# Mutations in a minibinder against a Youngiibacter acetyltransferase

The target was [ribosomal protein bS18]-alanine N-acetyltransferase from Youngiibacter.

Target sequence: MADVEIAVMTPTHIGEVHDISLASFPVSWSREDLLKEVYSDNSLNLVALEDGKVAGYINIWYVYDEADVINVAVREDSRKRGIGRKLMLEAIVRLMDKGITDIYLEVRVSNLPAQSLYRALGFNAIGVRRKYYSNGEDAYNMHLEIKAQKPR

Starting binder: SLEEALRPLPEDLRPLVLEAIEEIVRRERGRRYEILYVRDVESGEAYLVRFHVELEDGELRPSFVAVRRVDGEVEIHEKAPGINLRYRVRAR

The predicted pose of the binder on its target:
Amino acid sequence: MADVEIAVMTPTHIGEVHDISLASFPVSWSREDLLKEVYSDNSLNLVALEDGKVAGYINIWYVYDEADVINVAVREDSRKRGIGRKLMLEAIVRLMDKGITDIYLEVRVSNLPAQSLYRALGFNAIGVRRKYYSNGEDAYNMHLEIKAQKPR
Amino acid sequence: SLEEALRPLPEDLRPLVLEAIEEIVRRERGRRYEILYVRDVESGEAYLVRFHVELEDGELRPSFVAVRRVDGEVEIHEKAPGINLRYRVRAR
């Protein structure tokens, strides 16, 4: 079993993060935007490292008691190894430590693997955003409440 | 409609939020925006406004404006890809 470490995203990761973003999304943040995000307040940016190489990443924005998962992606040749789950779990733990009580995300209605993962983590669909994505696809809006669940 | 989407937001905060949204749209060179929701996040003292900016190629970029009443002022937080600005303005 390869060791996968979840670490804070740094400038040295941006090239690999950008490559994953280009392969994962129809439109990607620029390298400059990703770099600004690394230094941004109210952002939690993590990478999954497999043998020192970036296998996945997550960008989260938070404000007040709430967080939004903005991007999460795993490199195509690293999928189905639980990396997305490790990224999400570590993010949840770190958000809990920051006093965040509510996490939101949007997910394509066609993305059944991601939906299944989020439900397994305790997210529930709370609505549908029609034509949310650029190709006209709807999104489920999903929510996890974390403060009341397991403080210990 | 825009007016309907902003209804949960107190009327005195709406001009400030709209100005902040429009500034984000200009900085991103967007051609329009759509408010997804407004959420009361601190018992009437703070609000989060989530929206998309639509770029010329039809790309929808995530953004928010958060507003909070602080000591007679309004704190505004503008966030979008490459944008993270926090400042206070005097309430009007």

All structures and effects on binding described here were predicted by a model, and none was measured.

## Contacts around target Tyr64, Tyr132 and the acidic patch

The first candidate combined R68M and G82N. Binder Arg68 had rested against target Tyr64, while Gly82, in a loop, had only grazed target Asp33 and Lys36. The result was a large predicted loss. The binder could not be placed reliably, leaving the cause unclear.

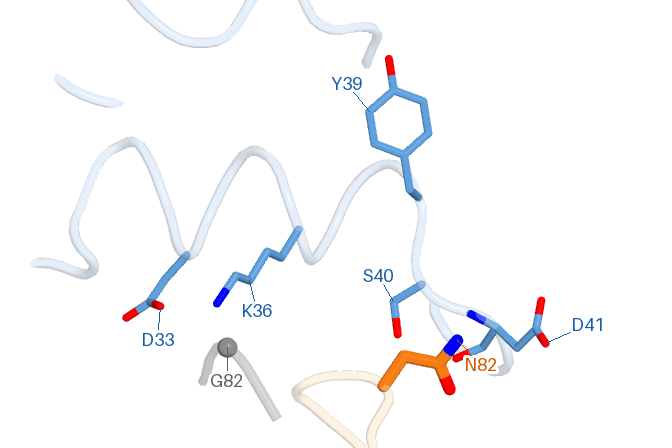
G82N overlaid on the earlier pose near target Asp33 and Lys36, with the old residue gray, the new one orange and target residues blue. Each close-up shows one of several predicted models, with close polar atoms joined by dashes; only those that persist from model to model count as bonds in the text.

L36Y and R68W put aromatic rings in place of binder residues that had touched target Tyr132 and Tyr64, respectively. The pair was predicted to weaken binding sharply. No dependable complex emerged, so any problem with the added bulk remained conjecture.

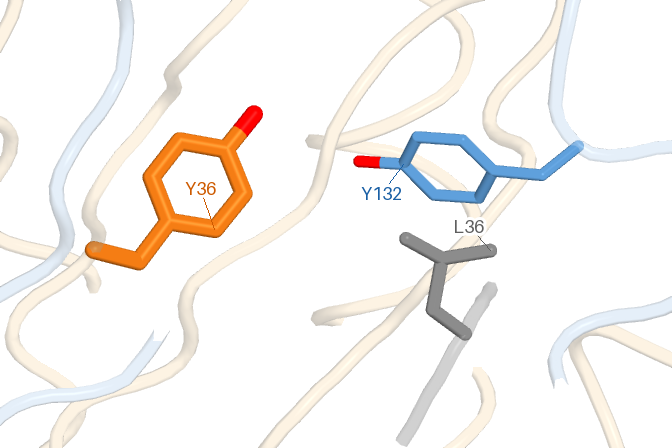
L36Y superimposed on the earlier pose beside target Tyr132.

Next came R39A and E59M. Binder Arg39 had formed a salt bridge with target Glu66 and leaned on Tyr104; binder Glu59 had lain against target Val27. This candidate was far inferior by the score, with an uncertain binding geometry. Alanine cannot reach as far as arginine, but its effect was not separable from that of Met59.

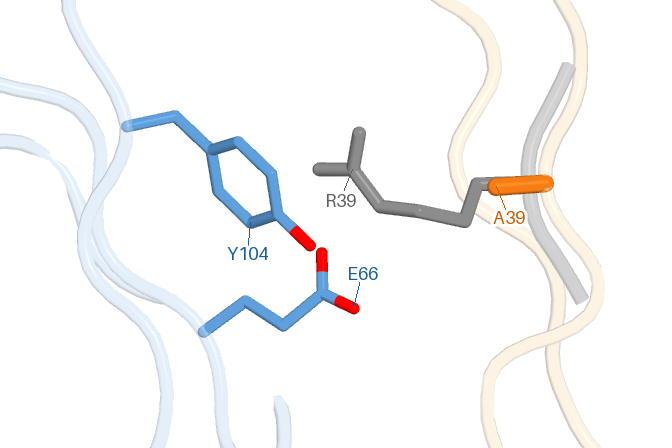
R39A overlaid on the earlier pose near target Glu66 and Tyr104.

Y37F, H52M and P62S altered binder residues that had contacted, in turn, target Arg129, Tyr132, and the Trp61/Ile70 pair. Together they were predicted to be highly damaging. The model settled on no trustworthy arrangement, and no single mutation could be blamed.

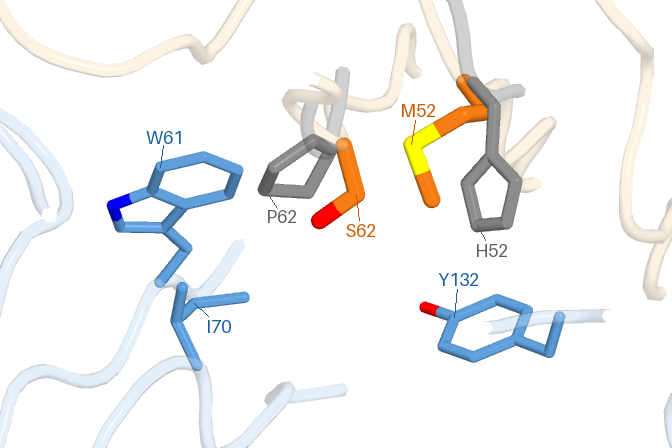
P62S and H52M with target Trp61, Ile70 and Tyr132.

R39D and R50L replaced the binder arginines facing the target's acidic patch, where Arg39 had paired with Glu66, and Arg50 with Asp68 and Glu106. A loss was predicted. Asp39 sat close to the like charge of target Glu66, and Leu50 merely brushed Asp68. Repulsion and lost salt bridges probably outweighed new hydrogen bonds from the binder's Leu36 backbone to target Arg129 and from Tyr37 to target Asp68.

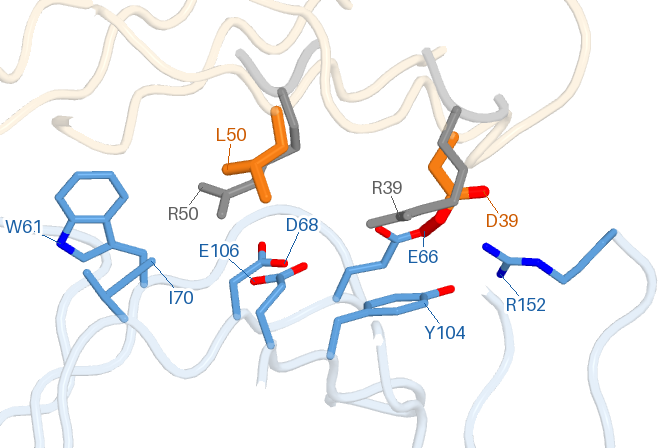
R39D and R50L facing target Glu66, Asp68 and Glu106.

R50I and R68M exchanged the binder arginines at the acidic patch and at target Tyr64 for nonpolar residues. They were predicted to diminish binding greatly. Isoleucine cannot form salt bridges, which may have mattered, but there was no credible complex to inspect.

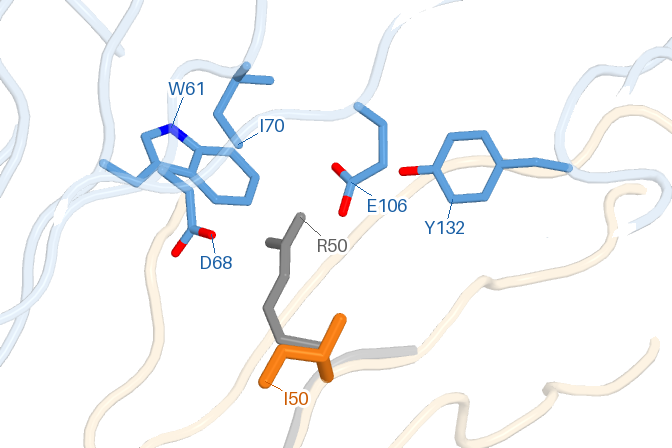
R50I superimposed on the earlier pose near target Asp68 and Glu106.

## The surface around target Trp61 and neighboring strand contacts

K79W and A80M changed the binder's fourth strand. Lys79 had made a salt bridge to target Glu37, hydrogen-bonded to Ser40, Ser43 and the Asp41 backbone, and rested on Trp61, which binder Ala80 scarcely reached. A large predicted loss followed. The binder docked differently, with the Trp79 backbone and the Met80 side chain meeting target Tyr132. Losing the lysine's polar network plausibly unseated it.

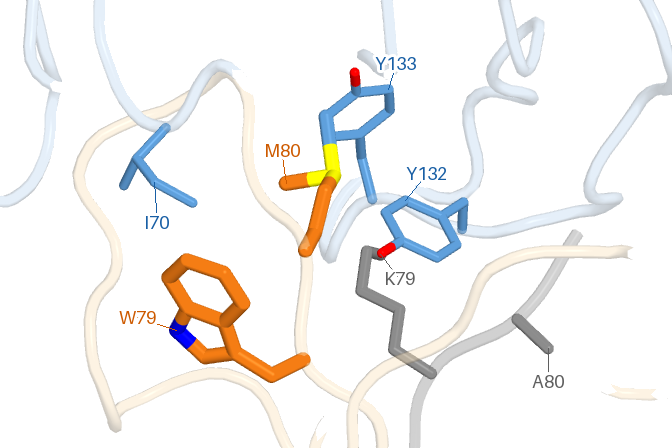
K79W and A80M near target Ile70, Tyr132 and Tyr133, with the old binder laid onto the new pose.

A66R, K79R and A80P changed the same positions along with binder Ala66, which had sat against target Tyr64. The candidate was much inferior by the score and could not be positioned with confidence. Position 79 kept its charge, so crowding at 66 or a strand disrupted by proline were possible explanations.

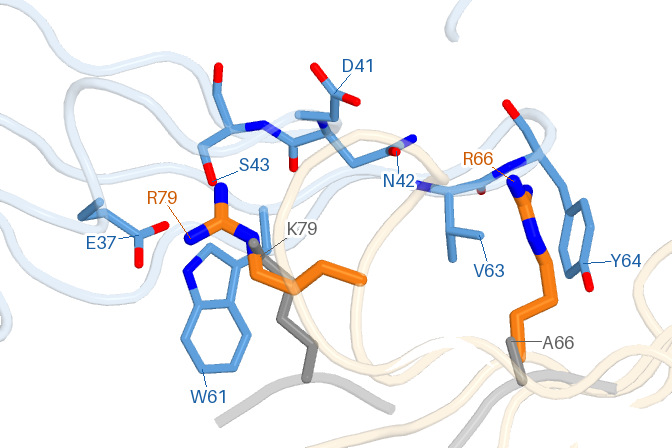
K79R and A66R overlaid on the earlier pose near target Glu37, Trp61 and Tyr64.

Y37Q, R39W and L48V replaced the binder residues touching target Arg129, Glu66/Tyr104 and Val63, respectively. The combination was predicted to be severely damaging. Without a reliable complex, the contacts offered no explanation.

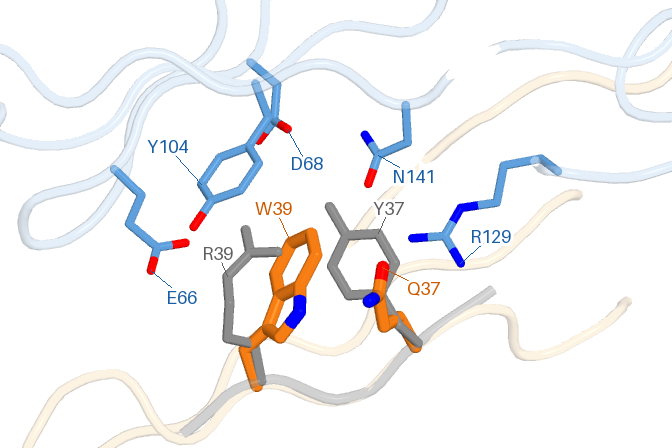
R39W and Y37Q superimposed on the earlier pose near target Glu66, Tyr104 and Arg129.

R39Y was paired with V67M, at a binder position that had lightly touched target Tyr64. The pair was predicted to be tolerated, with little change, and the starting sequence remained the working design. Tyr39 gave up arginine's bridge to target Glu66 but kept contact with Tyr104, while the Met67 backbone hydrogen-bonded to target Tyr64. The bridge thus appeared dispensable, at least alongside Met67.

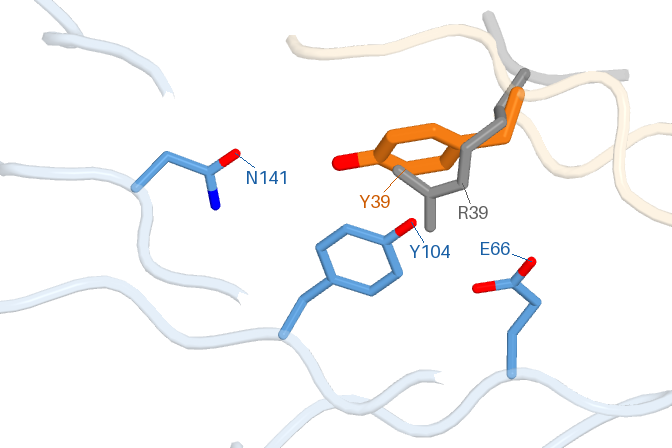
R39Y beside target Glu66 and Tyr104.

## The binder's loop and the target's Trp29–Ser43 region

P81R and N84D came next. Binder Pro81 had lain on target Trp29 and Trp61, and Asn84 had hydrogen-bonded to target Ser40 and the Asp41 backbone. The mutations were predicted to strengthen binding and entered the working design. Arg81 retained the Trp29 contact and added a salt bridge to target Asp33. Asp84 kept the backbone bond, despite lying near the negative charge of target Asp41. Elsewhere, binder Leu60 formed a backbone-to-backbone hydrogen bond with target Tyr132. These additions may have offset reduced packing on target Trp61, though neither mutation was tested alone.

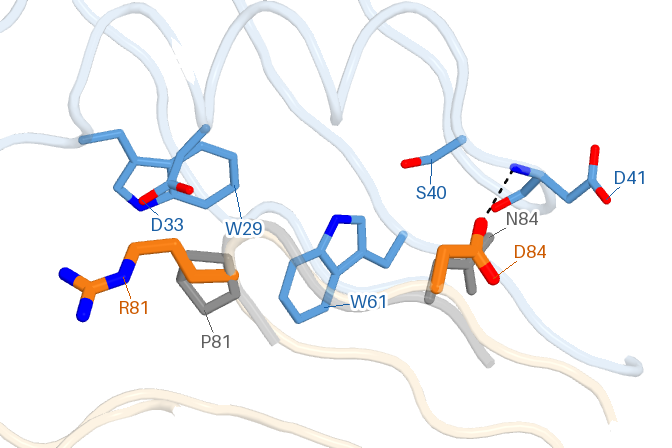
P81R and N84D with target Trp29, Asp33, Ser40 and Asp41.

F64Y, K79R and the reversion R81P changed binder residues then touching target Val63, Asp41/Ser43/Trp61 and Trp29/Asp33, respectively. Predicted binding was essentially unchanged, and the mutations were not kept. Tyr64 of the binder covered target Trp61 and Val63, Arg79 paired with target Glu37, and Pro81 returned to both target tryptophans. Binder Arg61 now bridged to target Asp33, perhaps standing in for Arg81.

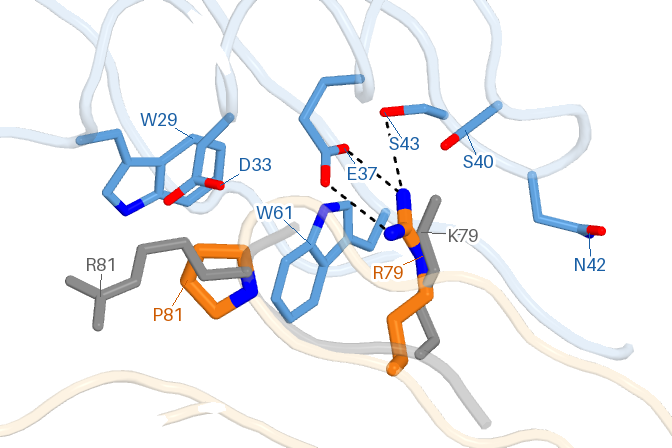
K79R and R81P near target Trp29, Asp33, Glu37 and Trp61.

## Across the binder's sheet

E59I was combined with A66V. Binder Glu59 now touched target Tyr133 and hydrogen-bonded to Ser134, while Ala66 only skimmed target Tyr64. The model predicted a large loss. Val66 settled against target Tyr64, but Ile59 hardly reached target Pro26 and Ser134. The bonds from binder Leu60 to target Tyr132 and from binder Arg86 to target Asn42 also disappeared, suggesting a wider loosening of the interface.

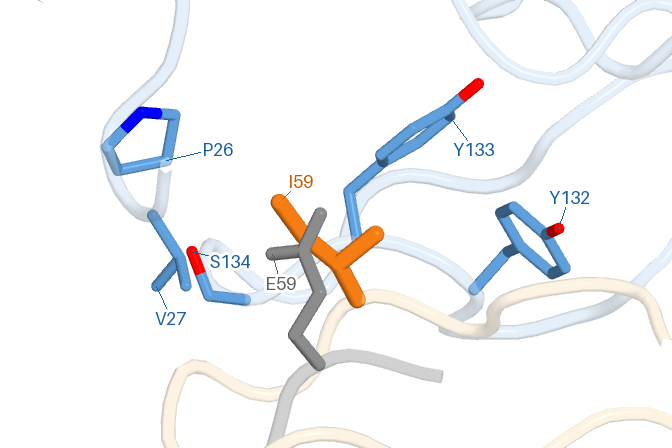
E59I beside target Pro26, Tyr133 and Ser134.

L36G and R50K altered binder Leu36, by then against target Arg129, and Arg50, by then bridging target Glu66 and Asp68. They were predicted to boost binding, and both were carried forward. Gly36 made no lasting contact, and Lys50 preserved the salt bridges. Binder Leu48, Ala66 and the Val67 backbone gained contacts with target Tyr64, so the smaller residues may have let the sheet sit closer.

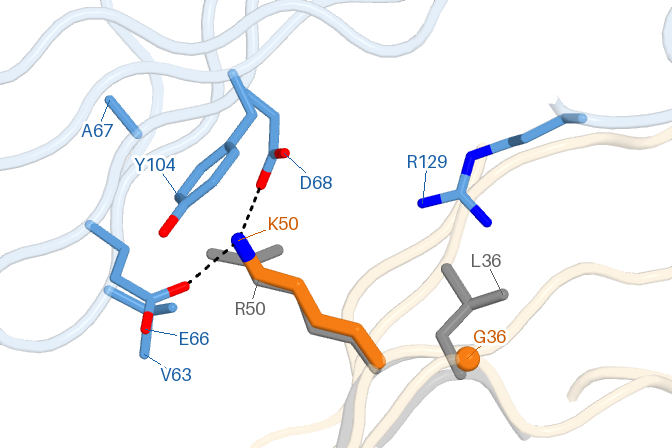
R50K and L36G with target Glu66, Asp68 and Arg129.

F64I, R81Y and D84I replaced the binder's ring on target Trp61 and Val63, its bridge to target Asp33, and its hydrogen bond to the target Asp41 backbone. The candidate was far inferior by the score, and its placement was unreliable. Giving up aromatic packing and polar contacts together was a plausible cause.

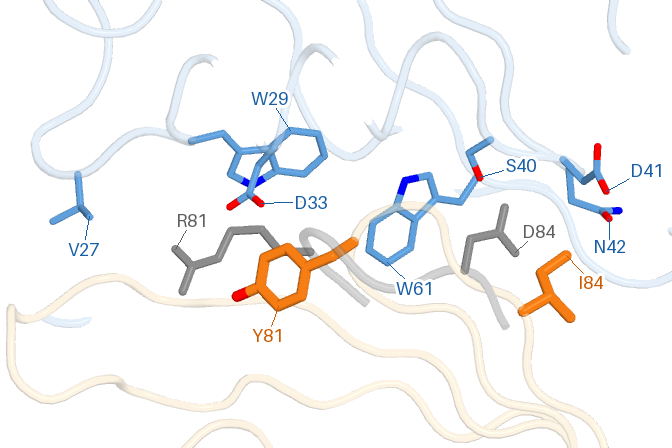
R81Y and D84I overlaid on the earlier pose near target Trp29, Asp33, Ser40 and Asp41.

L55M and E78M, at binder positions without stable target contacts, accompanied A66V, where alanine touched target Tyr64. The set was predicted to be advantageous and became the working design. Neither methionine engaged the target steadily, and Val66 stayed on Tyr64. Binder Glu42 gained a hydrogen bond to that tyrosine as Leu48 and Val67 lost contact with it, and binder Arg86 bridged to target Asp41. The contacts did not single out a responsible mutation. Val66's presence here did suggest that Ile59 had driven the earlier loss, although the backgrounds differed.

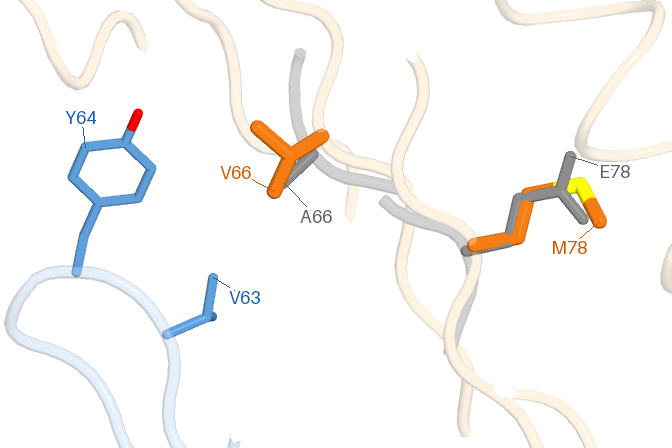
A66V and E78M, with target Val63 and Tyr64.

## The resulting interface

This last candidate was the best overall, with a confidently modelled interface and a large predicted gain over the start. It carried L36G, R50K, L55M, A66V, E78M, P81R and N84D.

Final binder: SLEEALRPLPEDLRPLVLEAIEEIVRRERGRRYEIGYVRDVESGEAYLVKFHVEMEDGELRPSFVVVRRVDGEVEIHMKARGIDLRYRVRAR

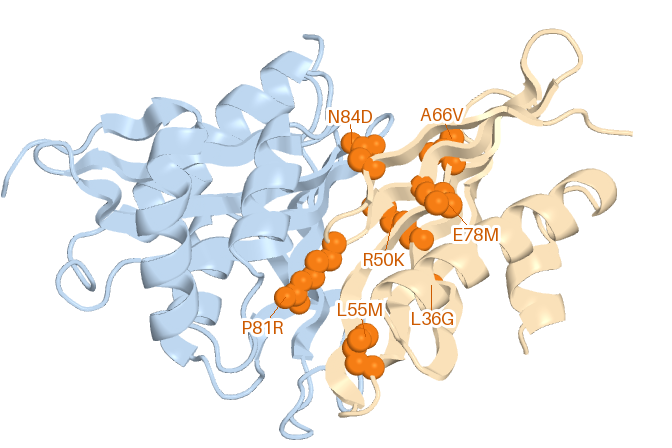
The whole final complex, with the target pale blue, the binder pale orange and side chains that differ from the start as orange spheres.

The predictions favored positive binder residues opposite the target's acids: lysine or arginine at 50 for Glu66 and Asp68, and at 79 for Glu37 and the nearby serines. Binder Arg39, Arg81 and Arg86 added bridges to target Asp65/Glu66, Asp33 and Asp41, although Tyr39 and Pro81 were tolerated in combination with other changes.

They also favored an aromatic residue at binder position 64 over target Trp61 and Val63, with Leu48 alongside, and compact nonpolar residues at 41 and 66 against target Tyr64. Binder His52, Glu59 and the Leu60 backbone held the target's Arg129–Ser134 stretch, while a short polar residue at 84 met the target Asp41 backbone.

The changes to avoid, by these predictions, were an acid at binder position 39, nonpolar residues at 50, 59 or 79, and combined removal of the aromatic ring at 64 and the polar groups at 81 and 84. Because every candidate carried several mutations, these preferences remained inferences.